# Refining a nanobody against an HTH LysR-type domain-containing protein

Target, an HTH LysR-type domain-containing protein from Gammaproteobacteria: MKLQQMRFVVAIADNQLNVSNAAKALYTSQPGVSRQLRLMEEELDLVIYQRKGKQITGITVQGEYVLAGFREILQKVGEIKYITKTMTLQQDKLEPQYAIAV

Starting nanobody, numbered sequentially along the chain: QVQLVESGGGLVQAGGSLRLSCAASGFTYRPFGMRWYRQAPGKEREWVAAIFLILGKTYYADSVKGRFTISRDNAKNTVYLQMNSLKPEDTAVYYCNVETMNYWLRLQDYWGQGTQVTVSA

Here is the predicted structure of the unmutated complex.
């Protein structure tokens, strides 16, 4: 399970359940996003998004749980990046910390 | 859509107090840090205070230490700046700034519209 896969899966929900729009938003291909969604669903042994034919029409009950979990994981990754950025700036600069740091 | 709304500015006598609020909404990811800046007429924007929302740590510019207090209300996604012992030199437009992940999952700053604080002698 990779952070990039989580980003792709979450981006579908953030783009009105449209895989092509999610791919455009991520500067990647629609087949690439679709492949990562399929691999994630296979790894988790569940269906995240409801489909009618090739079109995503909704989020499954288990999909809501998985998406919430992925958002918290990505939230934590962002928090780590922010903390380490802040620590690095404080280490390198004692003044005027605000213009550069926190 | 991301929105930051500052409020609580106004006119106050020197030695008085004001409490500024910054209400944040429309974020997909909870804010990581919130900051107050101010800009007086004819001057560059300057940093005033920051709260590191992840750890709850607060930081202040030397010019406001002991007089200003930044705090948060997690339930309302709101940050406050309590300004005590106000001086005429505190007169400025006060801006809220928030850092979090944007739609592209990258760190990005967001700015409010500002609220005027005027401290008369």
């Amino acid at each position: 399970m990779k952070l990039q896969q989580m980003r792709f899966v979450v981006a579908i929900a953030d783009n009105q359940l449209n895989v092509s729009n999610a791919a455009k938003a991520l500067y990647t291909s629609q087949p690439g996003v679709s492949r990562q969604l399929r691999l994630m669903e296979e790894e988790l042994d569940l269906v995240i998004y409801q489909r009618k034919g090739k079109q995503i029409t909704g989020i499954t009950v288990q999909g809501e749980y998985v998406l919430a979990g992925f958002r918290e994981i990505l939230q934590k990754v962002g928090e780590i990046k922010y903390i380490t950025k802040t620590m690095t700036l404080q280490q390198d600069k004692l003044e005027p910390q605000y213009a550069i740091a926190v | 859509q991301v929105q930051l709304v500052e409020s609580g500015g106004g006119l106050v006598q020197a030695g008085g107090s004001l409490r500024l609020s910054c209400a944040a909404s429309g974020f997909t990811y909870r804010p990581f840090g919130m900051r107050w800046y101010r800009q007086a007429p004819g001057k560059e924007r300057e940093w005033v205070a920051a709260i590191f929302l992840i750890l709850g740590k607060t930081y202040y510019a030397d010019s406001v230490k002991g007089r200003f207090t930044i705090s948060r209300d997690n339930a309302k996604n709101t940050v406050y700046l309590q300004m005590n012992s106000l001086k005429p030199e505190d007169t400025a437009v006060y801006y809220c700034n928030v850092e979090t992940m944007n739609y592209w999952l990258r760190l990005q700053d967001y700015w409010g519209q500002g609220t005027q604080v005027t401290v008369s002698a």

Every structure and binding outcome here is computed rather than measured.

## Candidate 1

The model suggests that Y29G, G33L and F52W leave affinity lower than before. No reliable pose emerges. Glycine removes the CDR1 ring that lay against target L74 and Q75, while the other substitutions add bulk near target Y82 and T86; any of them could be responsible.

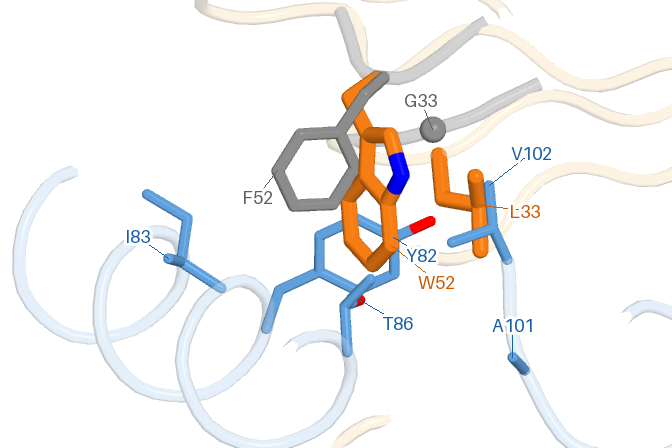
F52W and G33L overlaid on the earlier pose near target Y82, I83 and T86, with old side chains gray, new ones orange and target residues blue. Dashes in these pictures mark polar contacts in a single prediction; some don't hold up in repeat predictions, and the text doesn't count them.

## Candidate 2

D109S seems to leave predicted affinity intact. Neither side chain at this CDR3 position makes lasting contact with the target. The pose shifts and binder Y59 meets target L94, but the template stays unchanged.

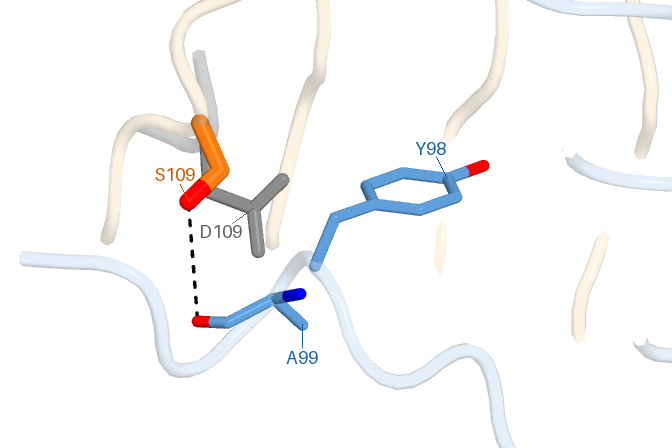
D109S with target Y98 and A99.

## Candidate 3

F32W, G33L and Y103F presumably make the binder inferior to the template in predicted binding. Its placement becomes uncertain. Larger side chains at 32 and 33 may crowd the target helix around G78, E79 and Y82, and Y103F removes the hydroxyl from a residue that hydrogen-bonded to target N15.

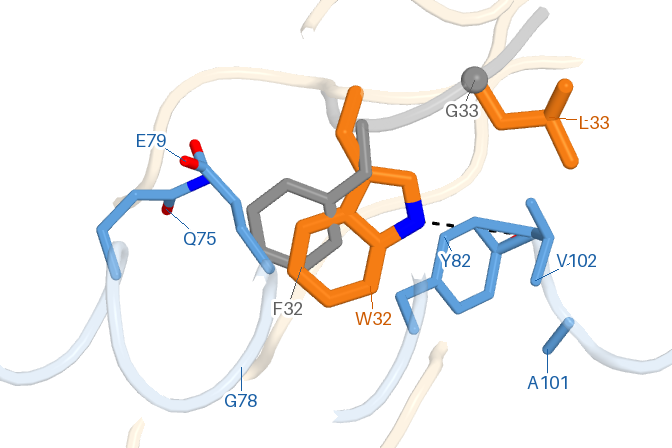
F32W and G33L with target G78, E79 and Y82.

## Candidate 4

The model suggests that F32L leaves affinity higher than before. Leucine keeps this CDR1 position's contacts with target G78, E79 and Y82, and binder M101 now reaches target V77. A smaller hydrophobic side chain may let the loops settle more snugly against the helix. This candidate becomes the template.

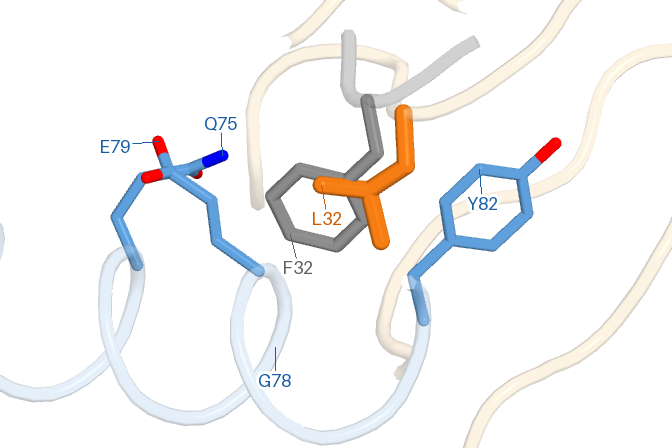
F32L with target G78, E79 and Y82.

## Candidate 5

R30L, R35T and F52V seem to leave predicted affinity about the same, so the template stands. Binder L30 loses the salt bridge to target E72 but keeps the backbone hydrogen bond to Q75, hinting that the charge is dispensable. Binder R35 had only grazed target Q97. In CDR2, V52 retains target Y82 but loses T86, perhaps offset by binder L55 meeting target I83.

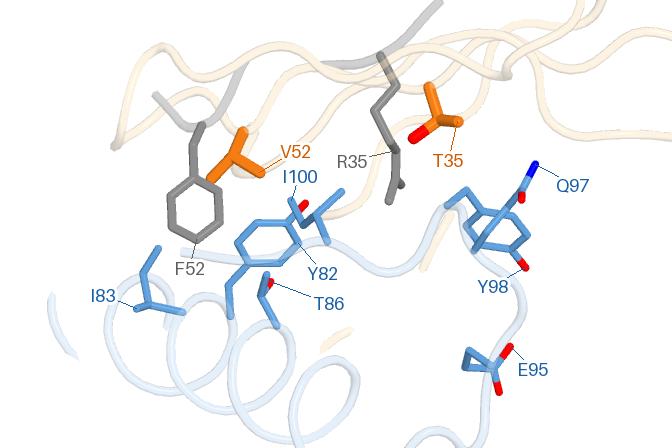
F52V and R35T with target Y82, T86 and Q97.

## Candidate 6

Y29H, R35H and L107F presumably make the binder far inferior to the template in predicted binding. The model cannot place it with confidence. Histidine is a more polar partner for target L74, and phenylalanine may not fit where CDR3's L107 nestled among target K81, Y82 and K85.

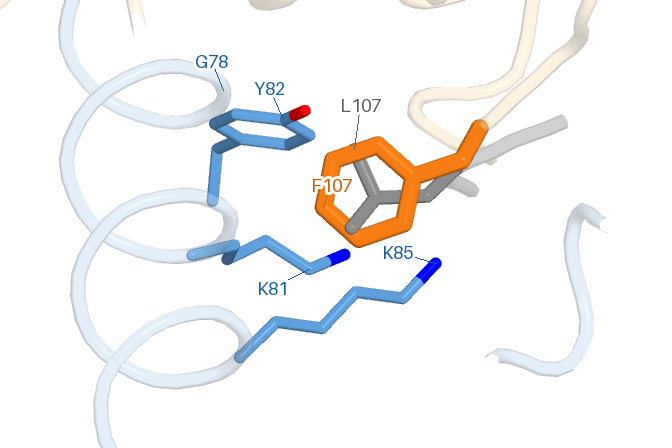
L107F with target K81, Y82 and K85.

## Candidate 7

The model suggests that R30L, E99I and L107G leave affinity much lower than before. No dependable pose remains. R30L was tolerated in candidate 5, so suspicion falls on CDR3: E99I removes a salt bridge to target K85, and L107G strips away a side chain covering target K81, Y82 and K85.

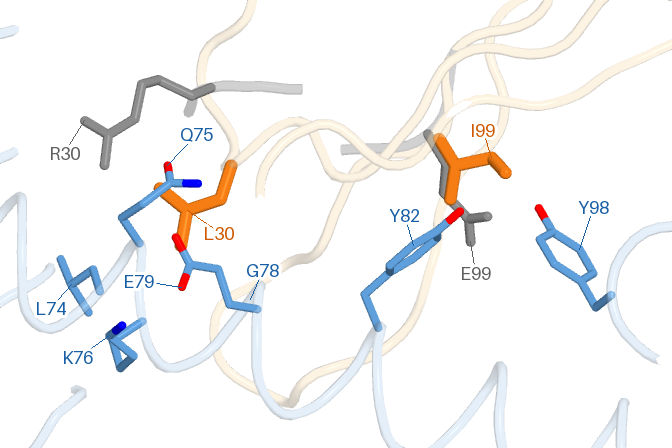
R30L and E99I overlaid on the earlier pose near target Q75, E79 and Y82.

## Candidate 8

G33K, R35W and Y59E seem to diminish predicted affinity sharply. The binding mode becomes uncertain, although the original residues had at most glancing contact with the target. Lost contacts therefore explain little; crowding near target Y82 or a change in loop shape is possible.

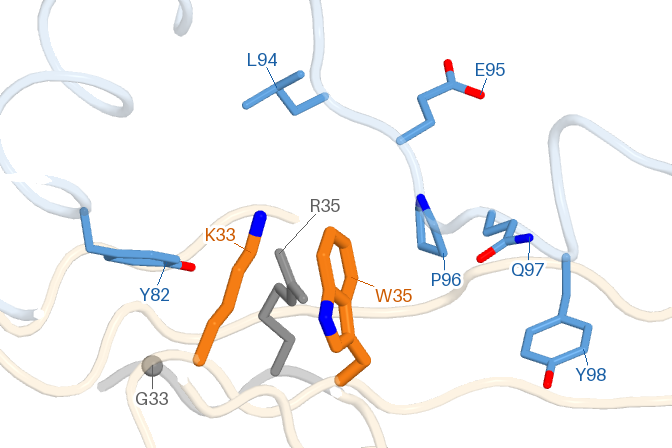
R35W and G33K with target Y82, P96 and Q97.

## Candidate 9

Y29N, M101T and L105W presumably leave the binder far below the template in predicted binding. No convincing complex forms. All three original residues touched target L74, with binder M101 also covering target V77 and G78. Smaller polar residues at 29 and 101 may leave this patch uncovered, or tryptophan may be too large for it.

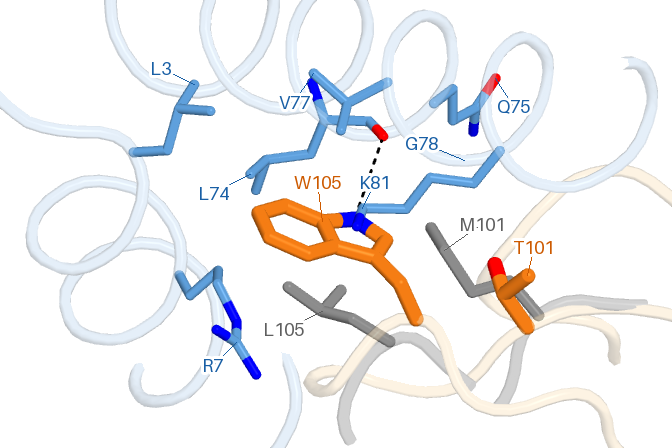
L105W and M101T with target R7, L74, V77 and G78.

## Candidate 10

The model suggests that L32M, G33L and W104M leave affinity much lower than before. The pose is unresolved. W104M removes a broad CDR3 ring from target R7 and Y27, and L32M alters the side chain facing target E79 and Y82. Every candidate carrying G33L has lacked a clear pose, so glycine may matter there, though it is never replaced alone.

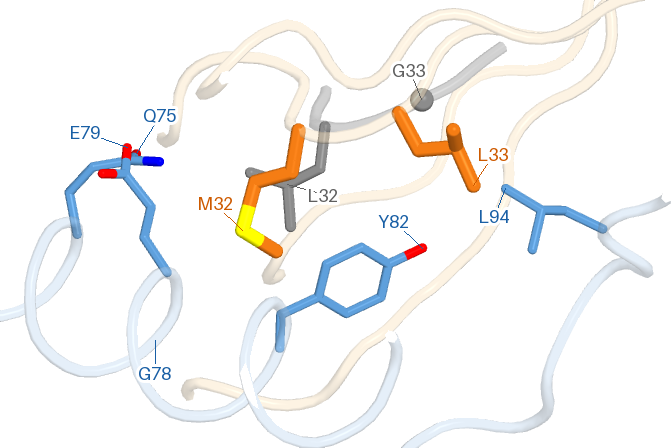
L32M and G33L with target G78, E79 and Y82.

## Candidate 11

T28K and Y29F seem to enhance predicted affinity. Binder F29 keeps the ring against target L74 and Q75, while K28 brings a positive charge just within reach of target D14. Binder Y103 trades target A25 for A11 and D14, hydrogen-bonding to the latter. The gain may come from either substitution, and both enter the template.

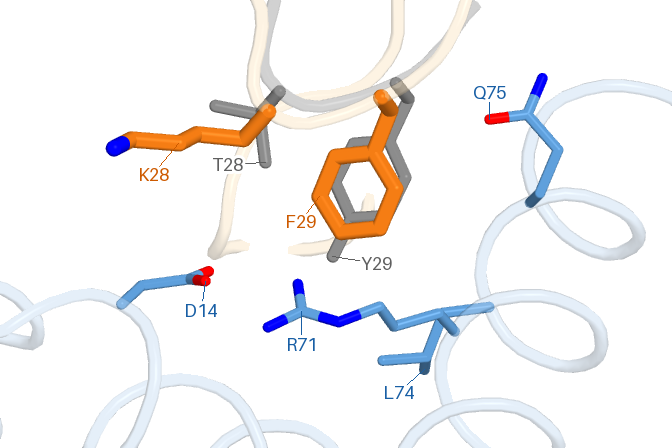
Y29F and T28K with target D14, L74 and Q75.

## Candidate 12

M101S, L105F and D109S presumably make the binder superior to the template in predicted binding. Binder S101 gives up target L74 and V77, and F105 takes them over while also touching L3 and K81. The smaller residue may make room for the ring to cover this largely hydrophobic patch.

Binder S109 still has no lasting target contact. Elsewhere, binder E99 gains a hydrogen bond to target Y82, and binder R30 a salt bridge to target E79. All three substitutions are carried forward.

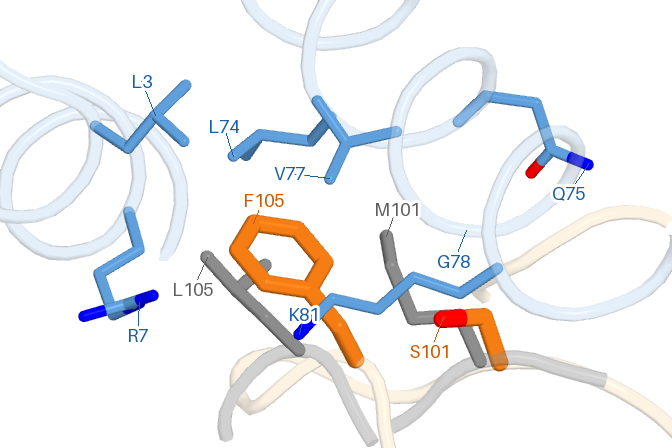
L105F and M101S with target L3, L74, V77 and K81.

## Candidate 13

The model suggests that L32P and L55N leave affinity much lower than before. The binder has no well-defined position. Since binder L55 made no persistent contact, proline is the likelier cause: it shortens the side chain facing target E79 and Y82 and constrains the CDR1 backbone.

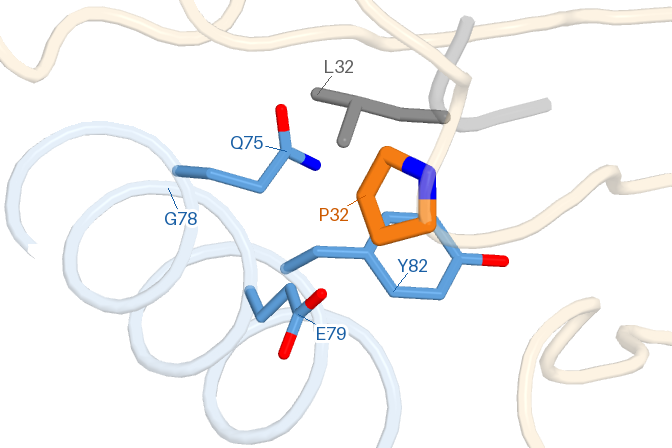
L32P with target E79 and Y82.

## Candidate 14

L32V, F52S and L107I seem to diminish predicted affinity greatly. In a shifted pose, binder S52 hydrogen-bonds to target E79 but loses T86, V32 loses target E79, and I107 loses target Y82. Binder R30 gives up its salt bridges, and binder R35 approaches the like-charged target K85. The new hydrogen bond apparently cannot pay for this rearrangement.

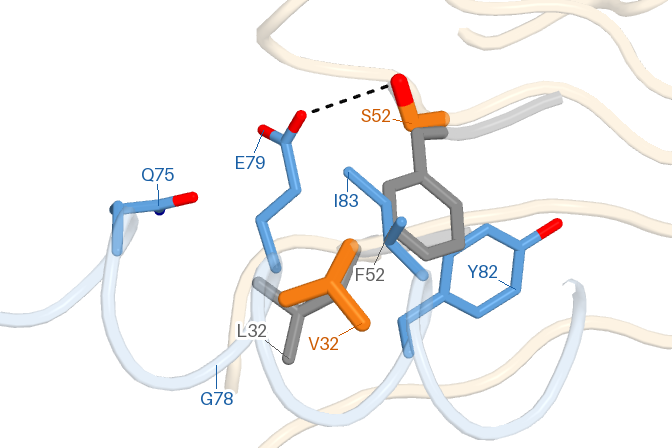
F52S and L32V near target G78, E79, Y82 and I83, with the old binder overlaid on the new pose.

## Candidate 15

R30I, F52H and G56D presumably make the binder superior to the template in predicted binding. In CDR2, H52 keeps a ring against target Y82 and T86 and adds a hydrogen bond to T86, a plausible source of the gain. D56 makes no sustained contact.

Binder I30 sheds the salt bridges to target E72 and E79 but keeps the backbone hydrogen bond to Q75, and binder F105 gains a backbone hydrogen bond to target K81. This candidate becomes the template.

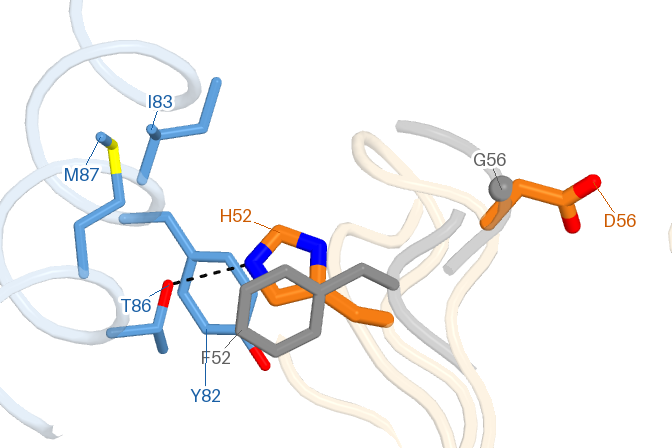
F52H and G56D with target Y82, I83 and T86.

## Candidate 16

The model suggests that L32V, Y59M and F105I leave affinity much lower than before. Binder V32 and I105 keep their predecessors' partners, so the contacts explain the drop poorly. The pose does shift: binder 59 moves from target P96 to Y98, and binder E99 exchanges its hydrogen bond to target Y82 for a salt bridge to K85. Short branched side chains may touch the same residues yet fit them less closely.

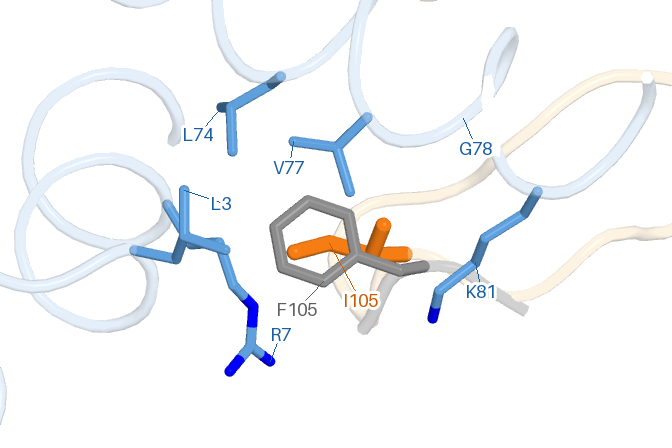
F105I with target L3, R7, L74, V77 and K81.

## Candidate 17

R35Q, S101L and F105H seem to diminish predicted affinity substantially. Binder H105 hydrogen-bonds to target R7 but loses L3 and K81, suggesting that a polar ring suits this patch poorly. Binder L101 adds bulk against target G78, Q35 meets target Y98, and the shifted pose separates framework W47 from target P96. The template is retained.

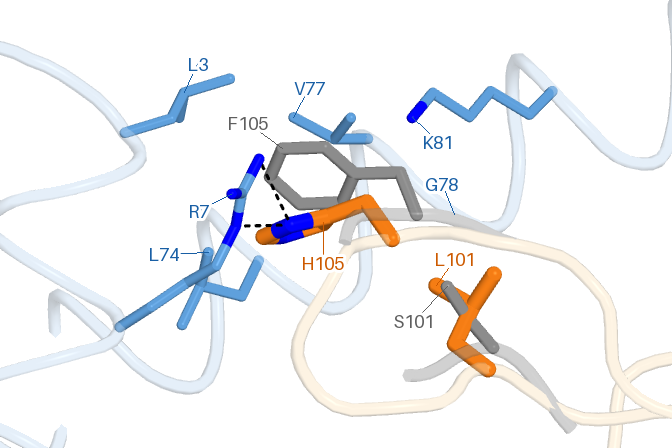
F105H and S101L with target L3, R7, L74, V77 and G78.

## What the predictions favor

Candidate 15 is the best design overall, predicted to bind far better than the start through a confidently modelled interface. It carries T28K, Y29F, R30I, F32L, F52H, G56D, M101S, L105F and D109S.

Final sequence: QVQLVESGGGLVQAGGSLRLSCAASGFKFIPLGMRWYRQAPGKEREWVAAIHLILDKTYYADSVKGRFTISRDNAKNTVYLQMNSLKPEDTAVYYCNVETSNYWFRLQSYWGQGTQVTVSA

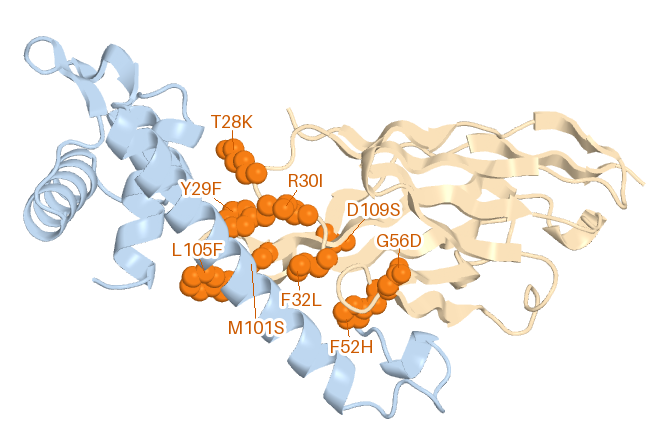
The final complex, with the target pale blue, the binder pale orange and side chains that differ from the start as orange spheres.

The predictions favor close hydrophobic coverage of the target helix from L74 to T86. That means an aromatic ring at binder 29 against target L74, leucines at binder 32 and 107 against target Y82, and isoleucine at binder 54 against target E79 and I83. Phenylalanine at binder 105, paired with a small residue at 101, covers target L3, L74, V77 and K81. Binder W104 lies against target L26 and Y27, and binder W47 and Y59 against target P96.

Hydrogen bonds complement this packing: binder H52 to target T86, binder E99 to target Y82, and binder Y103 to target D14, which binder K28 also touches. Binder 30 bonds to target Q75 through its backbone and appears not to need a charge.

The predictions disfavor replacing binder G33 or L107, putting glycine or polar residues at 29, and moving away from leucine at 32 or phenylalanine at 105. These warnings all come from combined substitutions, so each is an inference, and only F32L shows a predicted gain on its own.